# A nanobody against the toxin RelE

The starting design was a 124-residue nanobody modelled against the addiction module toxin RelE from an unclassified Candidatus Omnitrophota bacterium.

Target: MYNLEISPSAFKYLEQLTKKHKNVADRIAYSLDRLRTEPLMGKKLMGELKGLRSLRVGDYRVIYCVVARKILIQVIKIGHRREIYT

Starting design: QVQLQESGGGLVQAGESLRLSCAASGGDFNFLSMGWFRQAPGKEREFVASIEYFGRRTYAMDFVKGRFTISRDNSKNTLYLQMNSLKPEDTAVYYCAASRVLTTSFTEEYVAYWGQGTQVTVSS

Predicted starting complex, target first:
Amino acid sequence: MYNLEISPSAFKYLEQLTKKHKNVADRIAYSLDRLRTEPLMGKKLMGELKGLRSLRVGDYRVIYCVVARKILIQVIKIGHRREIYT
Amino acid sequence: QVQLQESGGGLVQAGESLRLSCAASGGDFNFLSMGWFRQAPGKEREFVASIEYFGRRTYAMDFVKGRFTISRDNSKNTLYLQMNSLKPEDTAVYYCAASRVLTTSFTEEYVAYWGQGTQVTVSS
Repeated sequence: MYNLEISPSAFKYLEQLTKKHKNVADRIAYSLDRLRTEPLMGKKLMGELKGLRSLRVGDYRVIYCVVARKILIQVIKIGHRREIYT
Repeated sequence: QVQLQESGGGLVQAGESLRLSCAASGGDFNFLSMGWFRQAPGKEREFVASIEYFGRRTYAMDFVKGRFTISRDNSKNTLYLQMNSLKPEDTAVYYCAASRVLTTSFTEEYVAYWGQGTQVTVSS
């Protein structure tokens, strides 16, 4: 099972999302827990985001990378699909 | 931003029980992994037990398994450590700790916030 680190900005986004859309925040948290046993389930990203993956949770996206040598997932950013890549 | 305050420490006889509490404020408790560390006189601080931020997984060192139980009440933003069958070697300052990392190995490098500690003394 992989360790999972959440960046300060992604953590703050989850805190804010819990206040406004608790059910979505809970779904994201469940998906992060699942990612620890299925680190490659997110879609590979290309171009400037090469080396990162995007996990879909409804209208939201979790941008992360897998550091296999450390058995570690790094969550870089969480956001709405229309805003996450800007 | 998160503040942690421990309580429930004290002096007890060997074989007795204590429950430690850690109240959290100033942040969203739901996404923090929480744990307990302890530091005995003249020793380095050591990990005791931790609980992941949905309360779904707990981890404890072998020296406390079967005796100590970690739990959390997210409605009260409170972490607990139930300590049963206490031994003189459990004498230490117990520290509450919080992390943004889900891990099976809750090391000090992952700790974002510390409490001030509460003394537990177990006499024989």

Residues are numbered sequentially along each chain, without an antibody numbering scheme. Every structure, and every verdict on whether binding rose, fell or held, came from computation rather than measurement.

The binder sat across the target's N-terminal strand and two helices. In CDR1, D28 touched target E15, while F31 and L32 gathered around target F11. In CDR2, F54 rested on target A29, and E52 and R57 formed salt bridges with target R36 and D33, respectively. CDR3 followed the strand: V101 lay against target E5, L102 made a backbone hydrogen bond with target L4, and T103 hydrogen-bonded to target N3.

## CDR3 and its neighbours along the strand

Once L32F+L102K+Y110H was introduced, the binder became a weaker one by prediction. Binder L32 had covered target F11, L102 had packed against target L4 and R36, and Y110 had grazed target N3. The variant could not be placed reliably, so its contacts were unknown. A lysine beside R36 may have brought repulsion where leucine had offered a nonpolar surface.

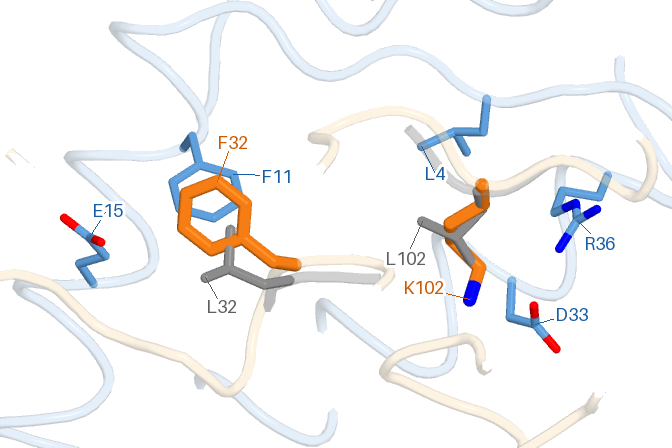
L102K and L32F are shown near target L4, F11 and R36, with old side chains gray, new ones orange and target residues blue. In every panel, a dashed line is a polar contact in that particular model; the text goes by what most predictions agree on, which may be fewer bonds.

The way I saw it, L32F+R100Y+T104I was a predicted loss for binding. Binder L32 and R100 had both leaned on target F11, and T104 had skimmed target N3 and R36. No dependable pose emerged. Two new rings might have crowded F11, but that remained a guess.

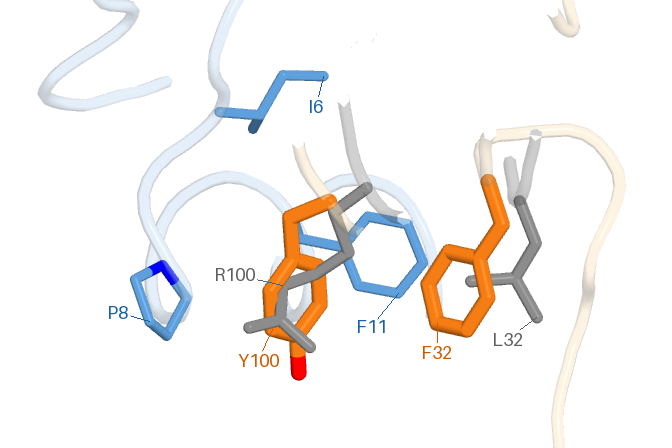
R100Y and L32F are shown with target I6, P8 and F11.

The modelled interaction of the T103N+T104Y variant lost strength against the current lead, still the starting design. Its placement was uncertain. Asparagine can hydrogen-bond, but perhaps not with the geometry T103 had offered target N3, and tyrosine added considerable bulk next door.

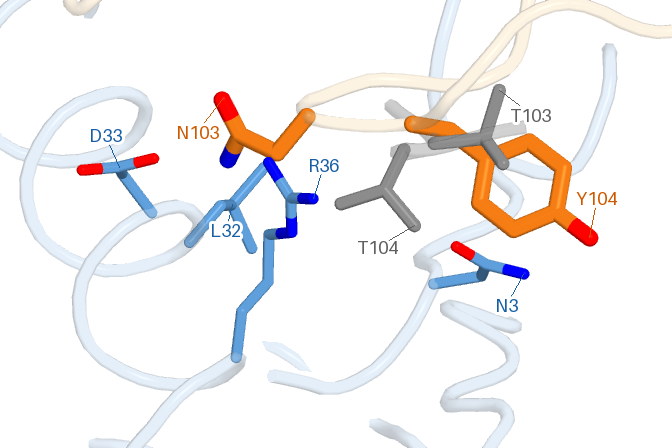
T103N+T104Y is laid onto the earlier design's pose, beside target N3, L32, D33 and R36.

With R57L+Y110Q, the binder was expected to bind the target less readily. Binder R57 had touched target M1 and paired with D33, whereas Y110 had hardly reached the target. The new arrangement was unresolved, but leucine cannot form a salt bridge, which offered a likely explanation.

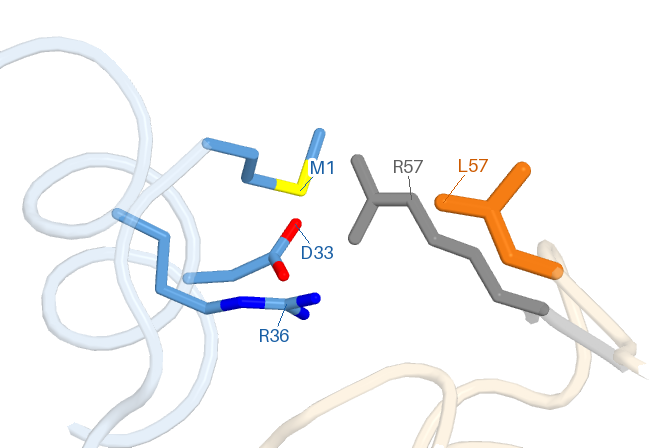
R57L is shown with target M1, D33 and R36.

The predicted grip of the V101W+L102Q variant loosened, and no convincing pose was found. Tryptophan may have been too large where V101 had met target E5. Glutamine also put a polar amide where L102 had packed on target L4 and R36.

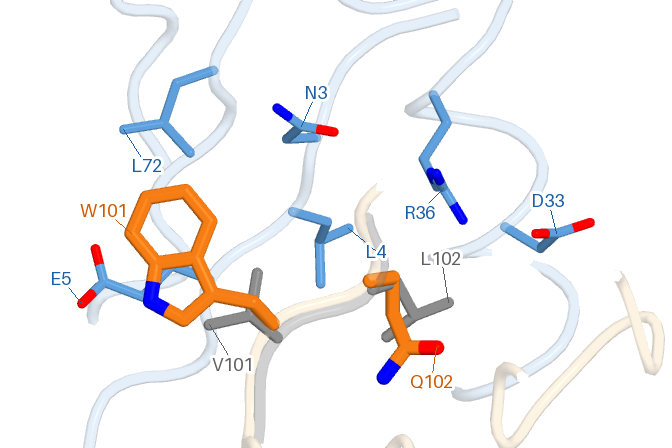
L102Q and V101W are shown near target L4, E5 and R36.

## CDR2 on the helical face, with the CDR3 rim

With Y53W+T104S, the complex was predicted to form more readily. Binder Y53 had only brushed target A29, but W53 packed against target I6, A29 and L32. S104 stayed as marginal as the threonine had been, and T103 lost its packing on target N3 while keeping the hydrogen bond. I inferred that the broader ring covered the nonpolar patch better, although the two mutations were not separated. This design became the current lead.

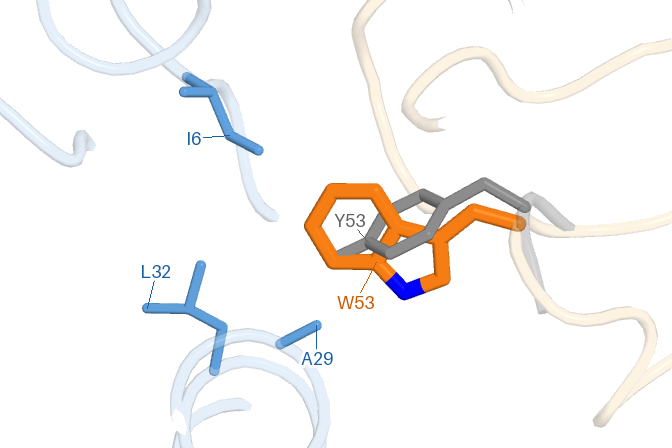
Y53W is shown with target I6, A29 and L32.

Once F54K+Y110W was introduced, the computed binding became much weaker. In the current lead, F54 lay on target A29 and Y110 now hydrogen-bonded to target N3. The variant had no trustworthy pose. Lysine is a poor cover for alanine's methyl group, and tryptophan lacks tyrosine's hydroxyl, so either could have contributed.

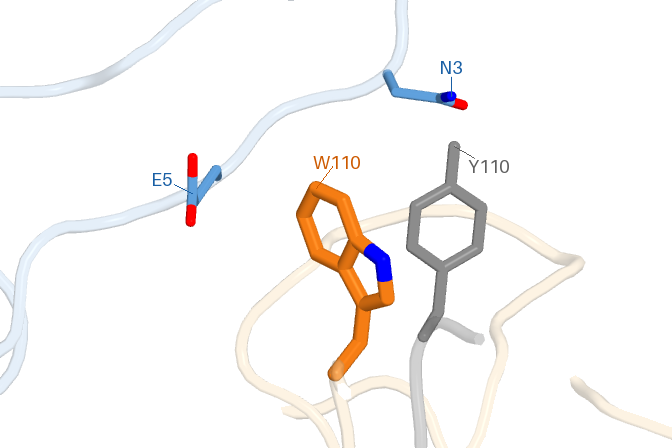
Y110W is shown with target N3 and E5.

I read T103K+S104D as a predicted loss for binding. Two small hydroxyl residues became charged, including the one that had hydrogen-bonded to target N3. Aspartate might in principle have paired with target R36, but the modelling gave no firm placement to support that.

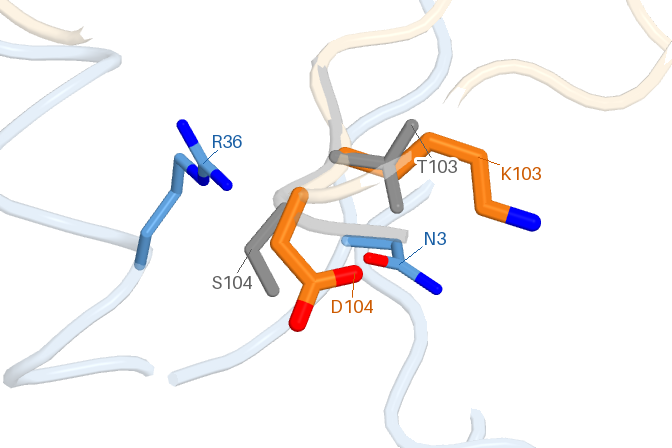
T103K+S104D is shown with target N3 and R36.

The interaction made by the D28Y+L102P variant lost a great deal of predicted strength against the current lead, and its pose was indeterminate. Replacing D28 removed a negative charge near target E15, which might have seemed helpful. Proline, however, has no backbone NH and restricts the chain, so it probably disturbed the pairing of binder position 102 with target L4.

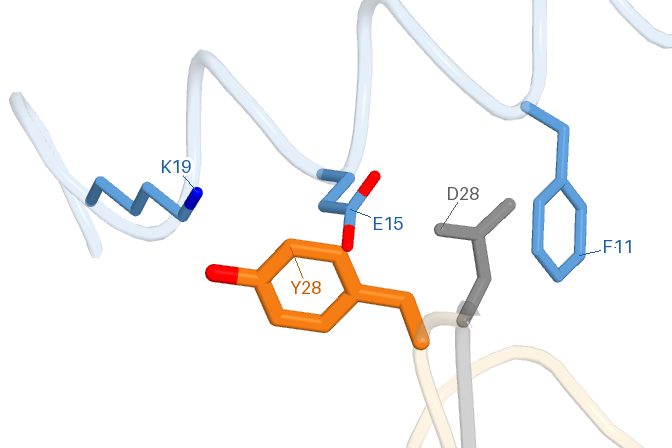
D28Y is laid onto the earlier design's pose, near target F11, E15 and K19.

Carrying F54W+Y110M, the binder was expected to engage the target less readily. Position 54 stayed aromatic but grew over target A29, while methionine gave up the hydroxyl available for bonding to target N3. Without a reliable structure, I could not tell which mattered.

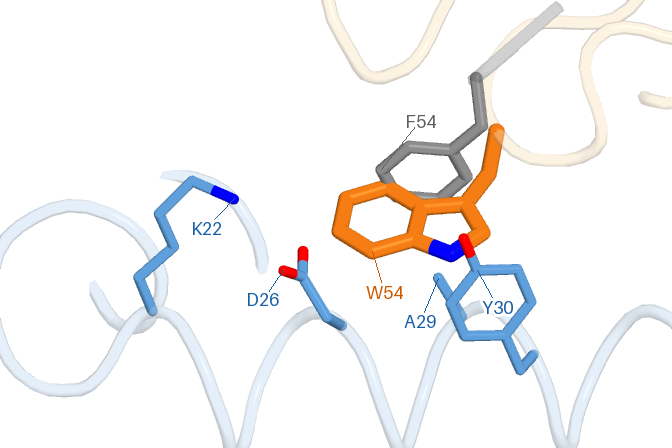
F54W is laid onto the earlier design's pose, beside target K22, D26, A29 and Y30.

## Between strand and helix, around D33 and R36

The modelled grip of the F29S+L102W variant tightened greatly. W102 kept the backbone hydrogen bond to target L4 and the packing on L4 and R36, and also reached target L32 and D33. Binder F29 had made no steady contact, and S29 just grazed target F11.

The pose shifted as well. Binder N30 came onto target F11 and binder L32 onto target E5 and I6, while D28 left target E15 and F31 stopped packing on target F11 and L14. The indole plausibly filled the space between strand and helix, though the serine may have helped CDR1 resettle. Both mutations were carried into the new lead.

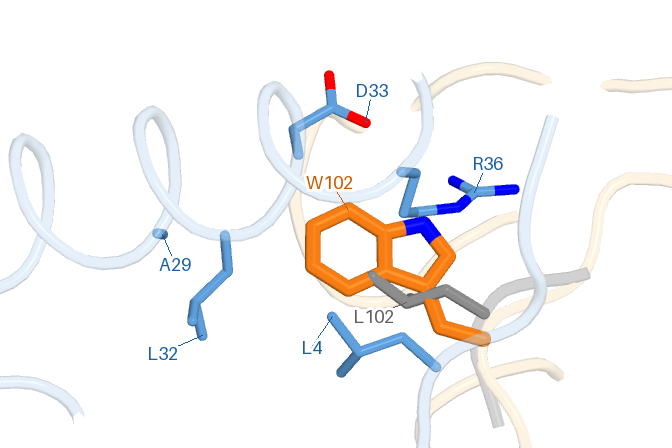
L102W is shown with target L4, A29, L32, D33 and R36.

With E52K+R57K, the complex was expected to form far less readily. Binder E52 and R57 had each bridged to an opposite charge while lying near a like one. K52 now paired with target D33 but sat close to R36, and K57 scarcely reached D33. Binder F54 moved from target A29 to E15, and W102 traded target R36 for I6 and A29. Two complementary salt bridges had become one, which probably explained much of the loss.

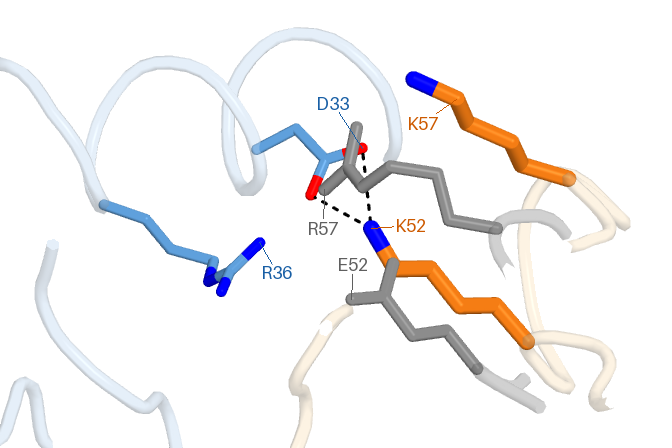
E52K+R57K is shown with target D33 and R36.

Once E52Q+S104R was introduced, the binder became a much weaker one in the prediction. Q52 held no steady contact, so the bridge to target R36 was gone, and R104 merely brushed that same arginine. Again F54 moved from target A29 to E15, and W102 gained target I6 and A29. Relieving the like-charge contact with target D33 apparently did not compensate.

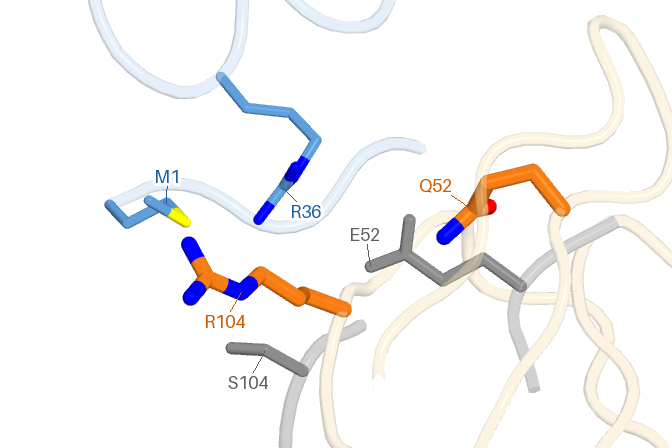
S104R and E52Q are shown with target M1 and R36.

To my eye, E52Y+Y110R was a large predicted loss for binding. It removed the carboxylate facing target R36 and replaced the tyrosine bonded to target N3. No credible pose was obtained, but the outcome fitted a need for negative charge at binder position 52.

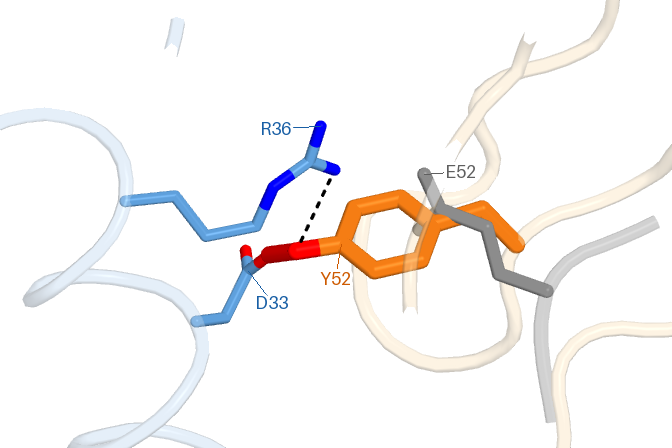
E52Y is shown with target D33 and R36.

## CDR1 and contacts across the site

The computed interaction of the F31L+G55T+T107R variant gained strength over the current lead. Binder G55 had made no steady contact, whereas T55 packed against target D33. L31 gave up the faint touch of F31 on target F11, and position 107 stayed out of contact. Binder N30 also gained a hydrogen bond to the backbone of target I6. The two new contacts could have explained the gain, though no single mutation could be credited. This became the current lead.

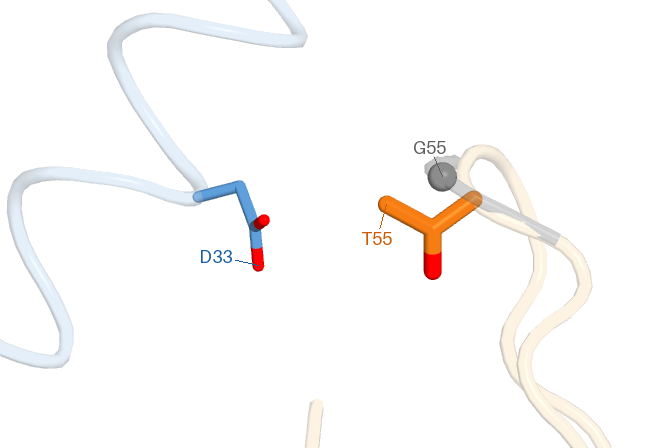
G55T is shown with target D33.

With W53R+V101I+Y110D, the binder was predicted to bind about as before. W53 by then rested on target F11, and R53 kept that packing while adding a salt bridge to target E15. I101 retained target N3 but lost E5, and D110 dropped the hydrogen bond to N3. Gains and losses may have cancelled, and the lead stayed unchanged.

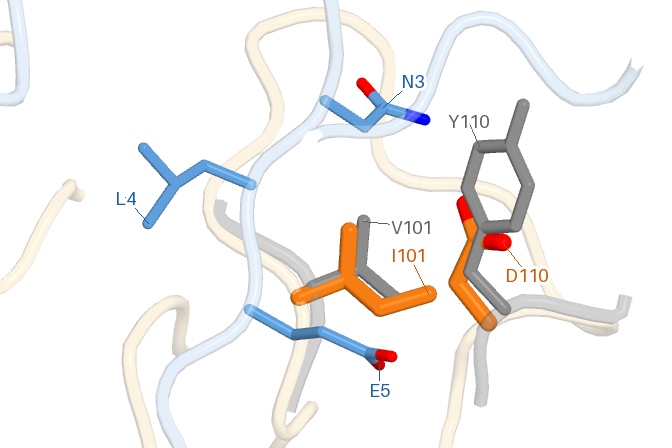
V101I and Y110D are shown with target N3, L4 and E5.

The expected grip of the N30G+V101L variant neither tightened nor loosened appreciably. L101 packed on target N3 and E5 as valine had. G30 lost the hydrogen bond to target I6 and only skimmed F11, which suggested that the N30 contacts were not essential. Neither mutation was kept.

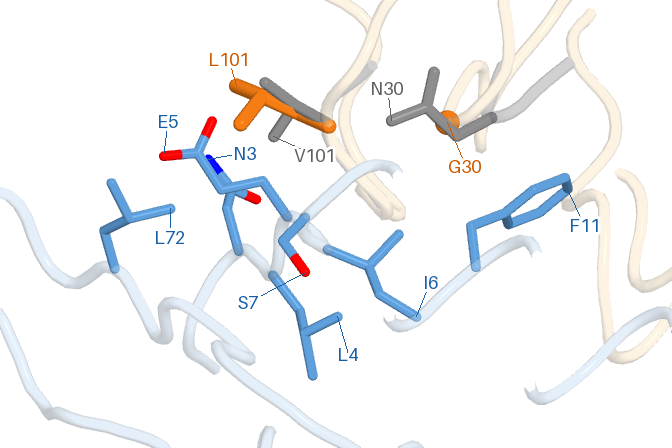
V101L and N30G are shown near target N3, E5, I6 and F11.

With E52D+W102F, the complex was predicted to form far less readily, and the binder could not be positioned with certainty. Both mutations preserved the chemistry but reduced the size. Aspartate may have fallen short of target R36, and phenylalanine may have underfilled the space bounded by target L4, L32, D33 and R36.

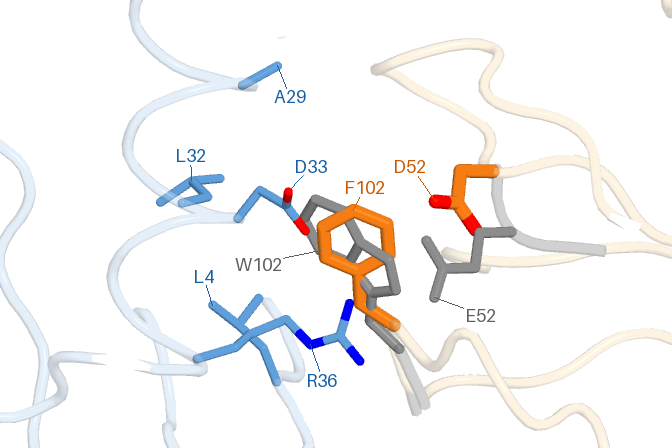
W102F and E52D are shown with target L4, A29, L32, D33 and R36.

## What the target wants from a binder

The best design carried F29S+F31L+Y53W+G55T+L102W+T104S+T107R. It had a confidently modelled interface and was predicted to bind far better than the start.

Final design: QVQLQESGGGLVQAGESLRLSCAASGGDSNLLSMGWFRQAPGKEREFVASIEWFTRRTYAMDFVKGRFTISRDNSKNTLYLQMNSLKPEDTAVYYCAASRVWTSSFREEYVAYWGQGTQVTVSS

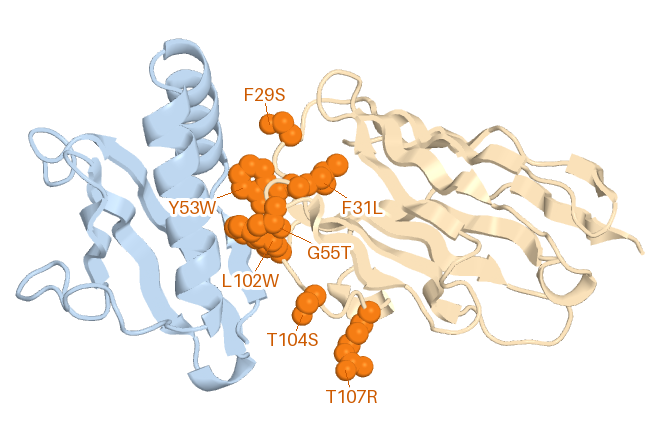
The whole final complex is shown with the target pale blue, the binder pale orange and the side chains that differ from the start as orange spheres.

Mutations always came in groups, so the preferences are inferences. The predictions favored a large aromatic at binder position 102, specifically tryptophan, with its backbone bonded to target L4 and its ring against target L4, L32, D33 and R36. Beside it they favored the complementary pair of E52 facing target R36 and R57 facing target D33, with T55 also resting on D33.

Around that centre, they favored F54 over target D26, A29 and Y30, binder L32 over target E5, I6 and F11, and a long or broad side chain at 53 against F11. Along the strand, a branched aliphatic residue at 101, threonine at 103 and a small residue at 104 were preferred. The hydrogen bonds from N30 and Y110 appeared expendable in some combinations.

The predictions argued against neutralizing, reversing or shortening E52, replacing R57, enlarging binder L32, or putting a polar residue or proline at 102.